Student: The target is a putative quinol monooxygenase from Gammaproteobacteria.

Target sequence: MSEINVIATLHVVEYAKSEVKAQMKKLVTLSRAEAGCLRYDFYQIDTVGLPGIKNTGGDFTVIESWKNSNALKSHSESDHFTAFISHFSDAEMEITLQIIEKV

Starting minibinder: DDEDAAAVIAFIRARIELLRAIRRLLRQGDGSPAEIRRIERVVRAFRRAERRLLRALRRRRRRRRRRR

The two are predicted to dock like this:
């Protein structure tokens, strides 16, 4: 029913980072074309940091917004999602997911 | 809604684990009993997550009908 906002954080071994970026560009394009996709933005996490600011996780993040839970479910079942996940081993890429809501 | 979001995340996590297990089987599988048991555990976890999500979706439909 209500909009679902997701933060996906990717932890990627050094040798796989270039390929993750390449494959994610395809995933972004195809995900944005889904009828229920409101937002799908891919970022590299800045690991250098600033004084007093800690980088607490990950190498990349995706900020996603979906019309409803059915849209997100459909995304997770899509060929492009499946292809992206299947391209990498769990040793190469670990994914964490968080649902967030505006207050 | 928090319950719906939790159910969707659980489903997605379980599907990712299923896809990872399939990838391992296709690339590195040896057909051992230990590998088969691991895959069976992953499949069961996915089915539990799927049932959880389907129940949440049915409950949401009942609430929307009452609000009409």
């Amino acid at each position: 029913m209500s909009e679902i906002n997701v933060i996906a954080t990717l932890h990627v071994v050094e040798y796989a980072k270039s390929e993750v970026k390449a494959q994610m560009k395809k995933l972004v394009t195809l995900s944005r074309a889904e009828a229920g996709c409101l937002r799908y933005d891919f970022y590299q996490i800045d690991t250098v940091g600033l004084p007093g600011i800690k980088n607490t996780g990950g190498d990349f993040t995706v900020i996603e917004s979906w019309k409803n839970s059915n849209a997100l479910k459909s995304h997770s079942e899509s060929d492009h999602f499946t292809a992206f996940i299947s391209h990498f081993s769990d040793a190469e890429m670990e994914i964490t997911l968080q649902i967030i809501e505006k207050v | 809604d928090d319950e719906d979001a939790a159910a969707v995340i659980a489903f997605i996590r379980a599907r990712i684990e299923l896809l990872r297990a399939i990838r391992r089987l296709l690339r590195q599988g040896d057909g051992s009993p230990a590998e088969i048991r691991r895959i069976e555990r992953v499949v069961r976890a996915f089915r539990r997550a799927e049932r959880r999500l389907l129940r949440a979706l049915r409950r949401r439909r009942r609430r929307r009908r009452r609000r009409r």

Tutor: All structures and outcomes here are computed predictions, untested by experiment.

Student: What happens with I9→V + R13→M + I16→Y + R60→F in the binder?

Tutor: I9 rests on the target's L97 and I99, and I16 on its F81 and I85. R13 grazes target L97, and R60 target M1 and S2. The variant scores far below the starting design, our baseline, and has no reliable placement. Tyrosine may crowd position 16, but four simultaneous swaps obscure the cause.

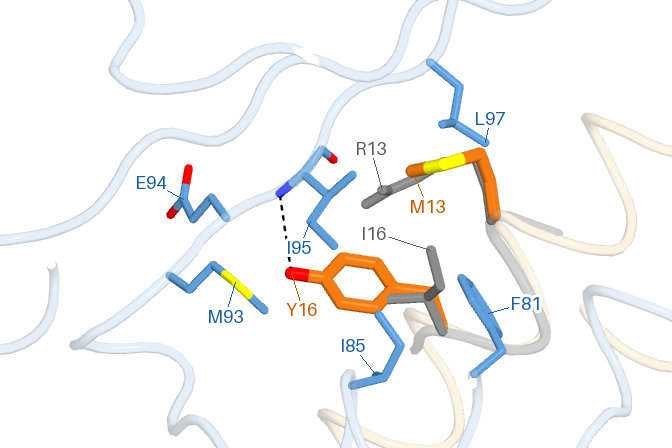
I16→Y and R13→M near target F81, I85 and L97, with old side chains gray, new ones orange and target residues blue. Only one of the repeated predictions is pictured each time, with dashes for its possible hydrogen bonds; a bond that most other predictions lack is treated as absent in the text.

Student: And R20→E + L53→S?

Tutor: R20 lies against the target's S89 and D90 and hydrogen-bonds to its M93 backbone, while L53 touches target K73. Predicted binding is greatly reduced, with no convincing pose. Glutamate could repel the acidic D90, though serine may contribute too.

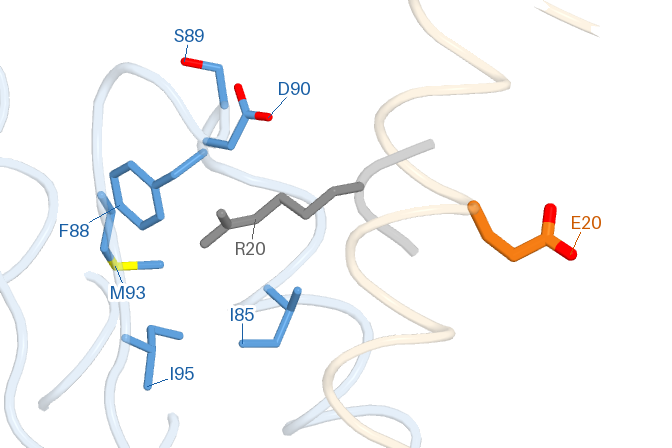
R20→E beside target S89, D90 and M93.

Student: What about L53→H alone, at that contact with target K73?

Tutor: It scores level with the baseline. Histidine still touches K73, while binder R15 stops packing against target S76. Position 53 apparently doesn't require leucine.

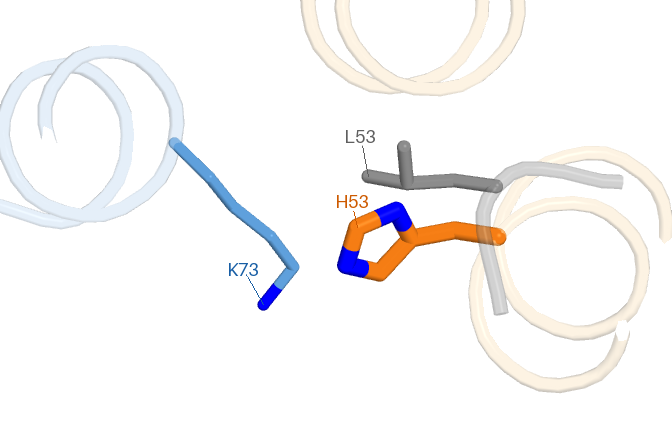
L53→H beside target K73.

Student: L57 only brushes the target's S69 and N70. What does L57→Q do?

Tutor: Predicted binding improves, and this becomes the baseline. Glutamine hydrogen-bonds to N70, and binder A5 gains contact with target I4. An amide probably suits this polar patch better than a hydrocarbon.

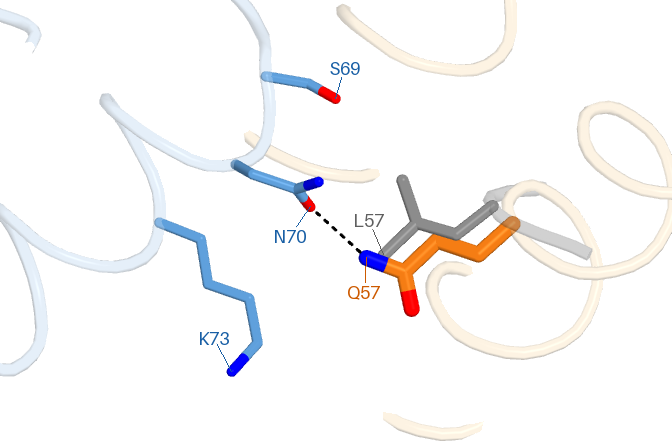
L57→Q near target S69, N70 and K73.

Student: R24 forms a salt bridge with target D90. How does R24→Y fare?

Tutor: Predicted binding is essentially unchanged, so R24 stays. Tyrosine makes no lasting target contact, which suggests the bridge adds little.

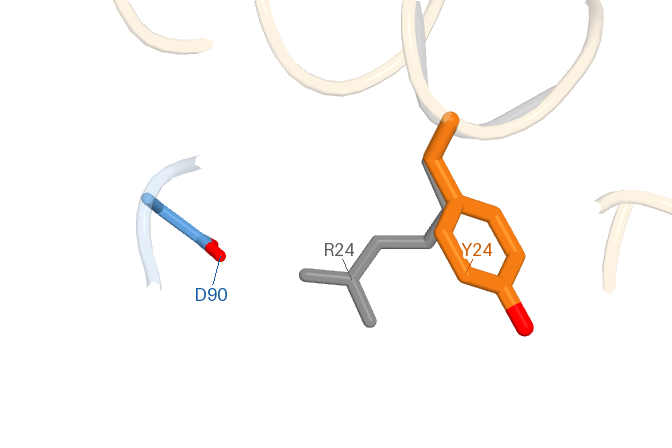
R24→Y near target D90.

Student: And R20→M, where arginine meets target D90 and the M93 backbone?

Tutor: That swap is expected to hurt badly, and the binder has no dependable pose. Methionine is long and flexible but lacks arginine's charge and hydrogen-bond donors, so length alone seems insufficient.

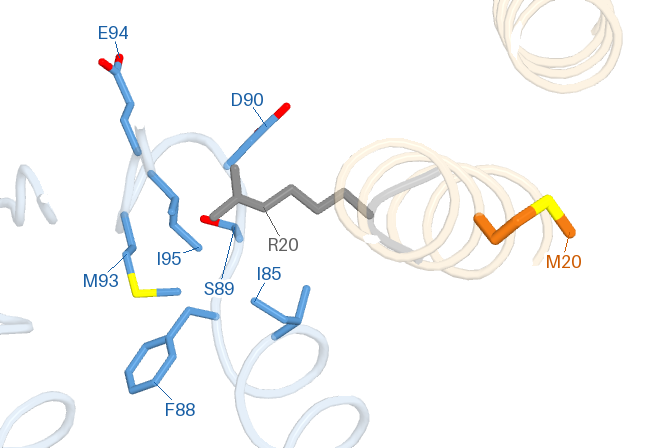
R20→M near target D90 and M93.

Student: What about R20→K, replacing the same arginine?

Tutor: It roughly ties the baseline, which keeps R20. Lysine touches target D90 without the M93 bond, and binder R23 gains a hydrogen bond to the target's F88 backbone. Taken with methionine and glutamate, this points to positive charge as what matters here.

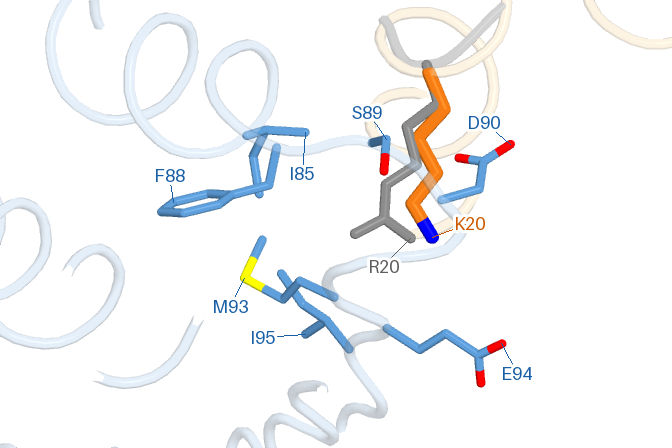
R20→K near target F88, D90 and M93.

Student: How does V8→N + R60→K do?

Tutor: V8 sits against the target's S69 and L72, and R60 has no stable contact. The pair scores far below the baseline. N8 keeps both neighbors and hydrogen-bonds to S69, and K60 skims target S2. However, binder A5, F11 and V12's predecessor-free neighbor contacts shift: A5 leaves target I4, F11 leaves E77 and I12 leaves S76. A polar group beside L72 may unsettle the helix's fit, though neither swap is isolated.

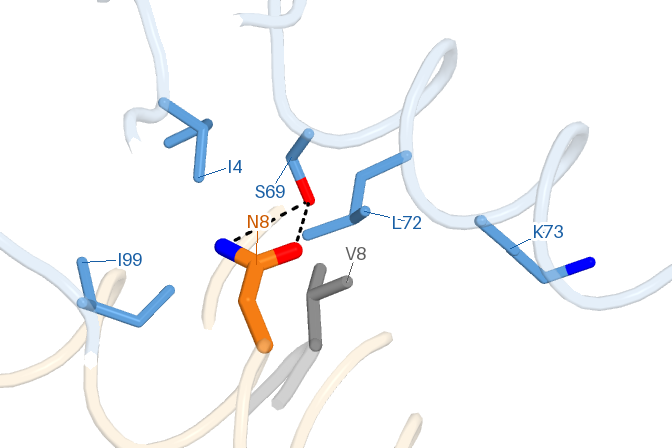
V8→N near target S69, L72 and K73.

Student: What of V8→W + R13→W + L19→F + Q57→Y?

Tutor: V8 touches the target's S69 and L72, and L19 its T82 and I85. In this baseline R13 hydrogen-bonds to the target's L97 backbone, and Q57 to its N70. Predicted binding falls sharply, leaving the placement uncertain. Four aromatic rings may be too much bulk, but no single one can be blamed.

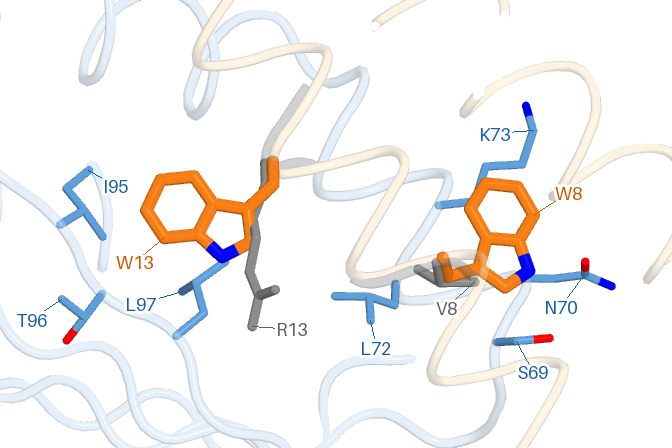
V8→W and R13→W near target S69, L72 and L97.

Student: I16 nestles against target F81 and I85. What does I16→F do alone?

Tutor: It scores far below the baseline, with no trustworthy pose. Both residues are hydrophobic, so size or shape is the likely problem. That also fits the earlier variant carrying tyrosine here.

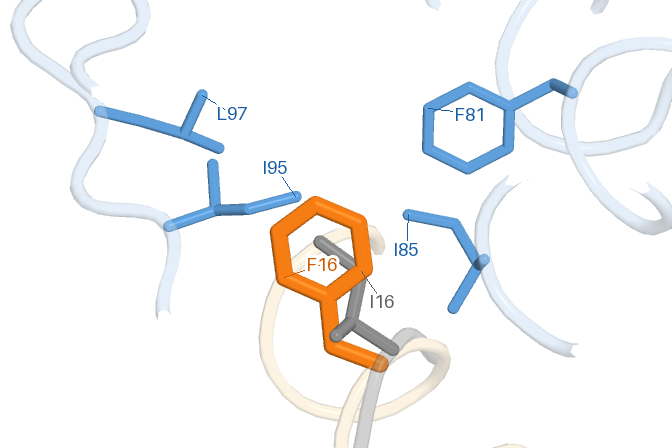
I16→F among target F81, I85, I95 and L97.

Student: And I16→F + R23→M?

Tutor: Alongside I16's contacts, R23 hydrogen-bonds to the target's S86 backbone and lies along its F88 and S89. Predicted binding is again greatly reduced, without a settled pose. I16→F does that by itself, so we learn little about position 23.

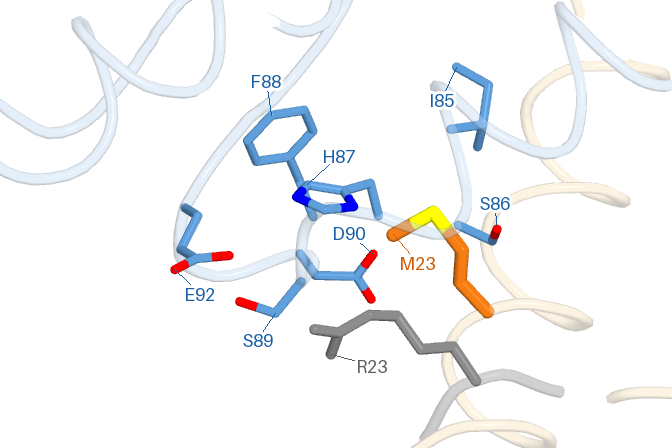
R23→M near target S86, F88 and S89.

Student: How about F11→Y + L19→V?

Tutor: F11 rests on the target's K73 and E77, and L19 on its T82 and I85. This variant scores above the baseline and replaces it. Both positions keep those neighbors, while Y11 adds a hydrogen bond to E77 and V19 also touches target S86. Binder R23 gains a bond to the target's F88 backbone. The hydroxyl and a closer fit around valine could each help.

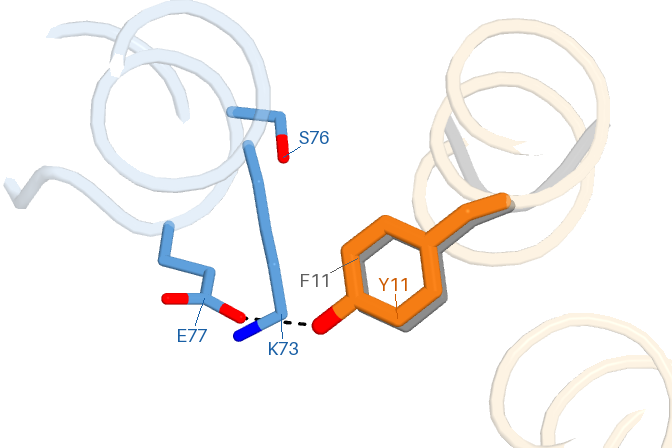
F11→Y beside target K73, S76 and E77.

Student: Binder D2 sits near another negative charge, target E101. What does D2→A do?

Tutor: Predicted binding stays about the same, and D2 remains. Alanine scarcely reaches E101. Any repulsion at this helix tip is probably weak.

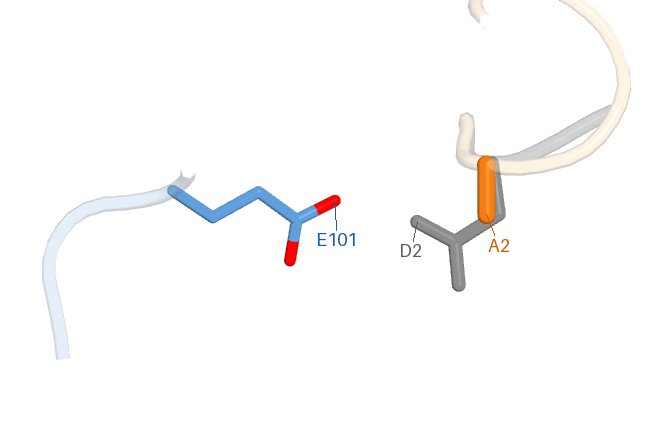
D2→A near target E101.

Student: What happens with I9→L + Y11→F + R23→Q + R24→Y?

Tutor: On the target, I9 touches V6, L97 and I99, Y11 bonds to E77, R23 bonds to the S86 and F88 backbones, and R24 pairs with D90. The combination is expected to hurt considerably. L9 loses V6, F11 loses the hydrogen bond, Q23 merely touches S86, and Y24 has no steady partner. Binder V8 also leaves target K73. Since R24→Y was neutral earlier, the lost hydrogen bonds are likelier suspects, though leucine may matter too.

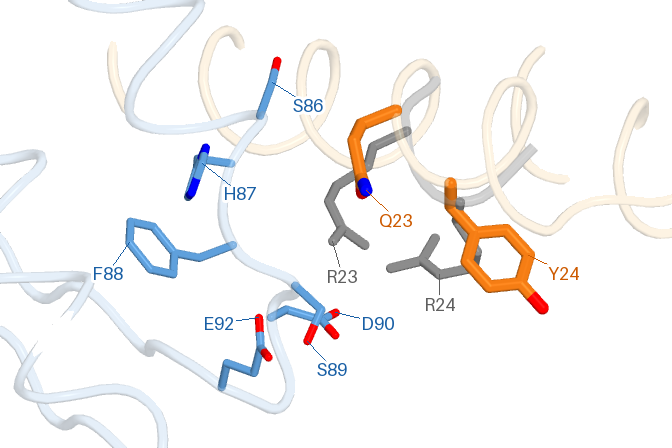
R23→Q and R24→Y near target S86, F88, S89 and D90.

Student: I12 lies among the target's L72, S76 and L97. What about I12→V?

Tutor: It is expected to help, and becomes the baseline. Valine keeps the same neighbors, so the contacts don't explain the gain. Perhaps one less carbon lets the helix sit more comfortably.

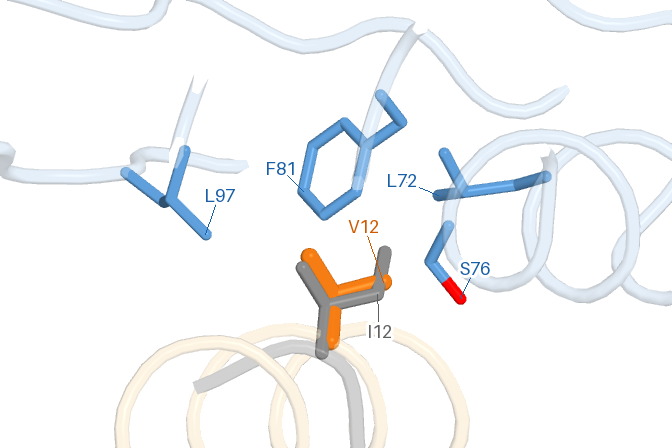
I12→V among target L72, S76, F81 and L97.

Student: And S32→D, in a binder loop with no regular target contact?

Tutor: Predicted binding is effectively unchanged, so we keep serine. Aspartate also stays clear of the target, presumably why it matters so little.

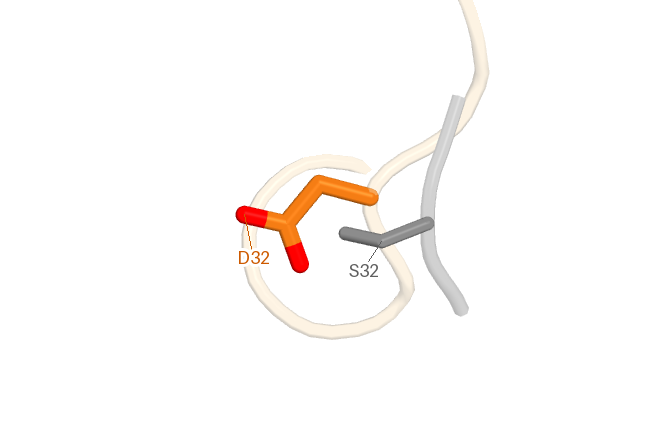
S32→D, with no target residue near enough to draw.

Student: How does D4→E + I9→V + R15→I + R64→E fare?

Tutor: Binder D4 hydrogen-bonds to target S69, I9 touches target V6, L97 and I99, and R64 grazes target M1. R15 lies along the target's S76 and E77, bonding to the S76 backbone and T82. Predicted binding improves, and all four swaps carry forward.

E4 keeps its bond and also packs against S69, V9 retains L97 and I99, and E64 still grazes M1. I15 gives up the hydrogen bonds but touches target S76 and F81, while binder I16 gains target I95. Extra hydrophobic packing is a plausible reason, though the credit can't be divided.

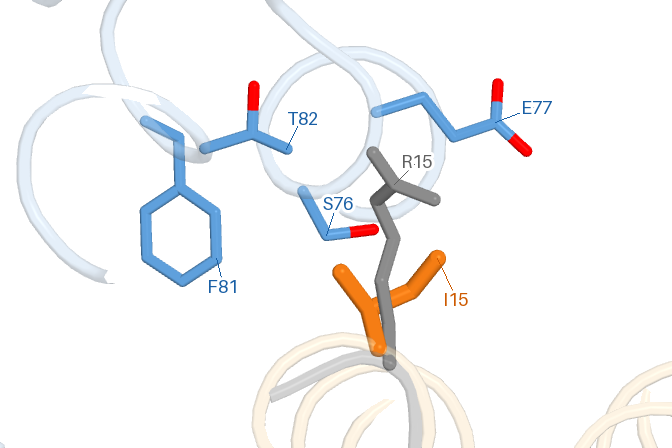
R15→I near target S76, E77, F81 and T82.

Student: What does D2→A do on this baseline, where D2 still sits near target E101?

Tutor: Again the two score about level, and D2 stays. Alanine barely reaches E101, and binder I16 loses target I95. That charge pairing still seems unimportant.

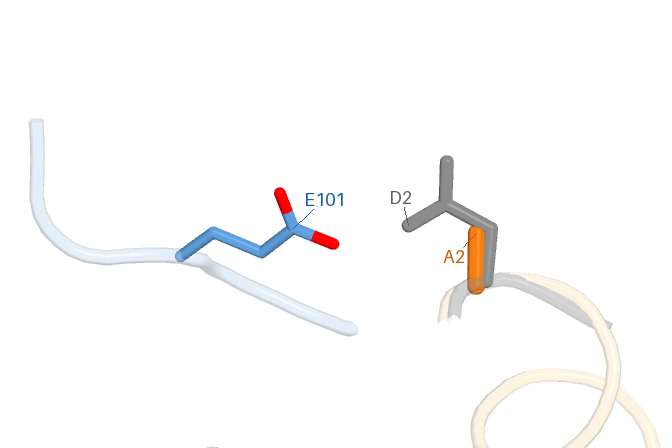
D2→A beside target E101.

Student: Binder E50 has no consistent target contact. What about E50→D?

Tutor: Predicted binding hardly moves, so E50 stays. Aspartate only skims target K73, probably too lightly to matter.

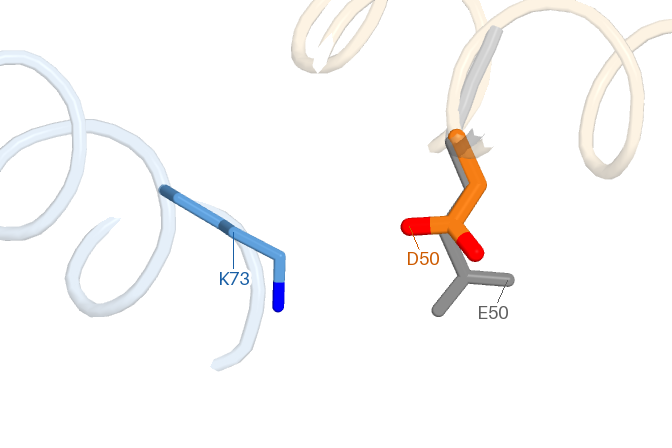
E50→D near target K73.

Student: Which design is best overall?

Tutor: The current baseline, which scores far above the start and has a confidently predicted interface. It carries D4→E + I9→V + F11→Y + I12→V + R15→I + L19→V + L57→Q + R64→E.

Final sequence: DDEEAAAVVAYVRAIIELVRAIRRLLRQGDGSPAEIRRIERVVRAFRRAERRLLRAQRRRRRRERRRR

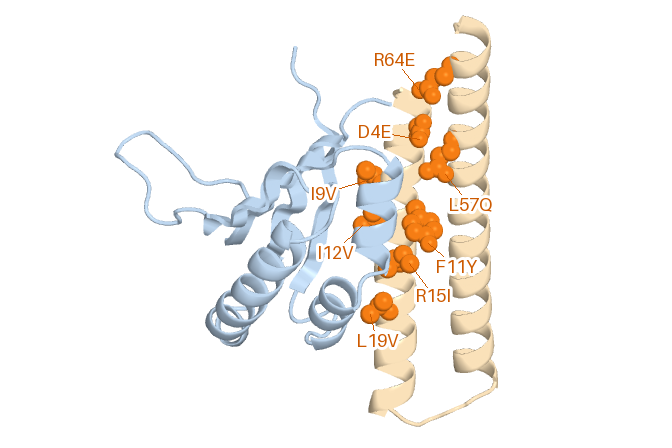
The final complex, with the target pale blue, the binder pale orange and side chains changed from the start as orange spheres.

Student: So what does this target want from a binder?

Tutor: The predictions favor compact hydrophobic side chains along the binder's first helix. Valines at 8, 9 and 12 cover the target's L72, L97 and I99, while I15, I16 and V19 cover its F81 and I85. Single swaps support valine over isoleucine at 12 and isoleucine over phenylalanine at 16. Evidence for the others comes from combinations.

Around that core, they favor matched polar groups: binder Y11 at target E77, Q57 at target N70, and arginine or lysine at 20 beside target D90. Binder R23 looks worth keeping for its bonds to the target's S86 and F88 backbones, though it is never swapped alone. Binder positions 2, 24, 32, 50 and 53 tolerate the single swaps tried.

The predictions argue against an aromatic ring at 16 or losing the positive charge at 20 and, less certainly, against a polar or bulky residue at 8.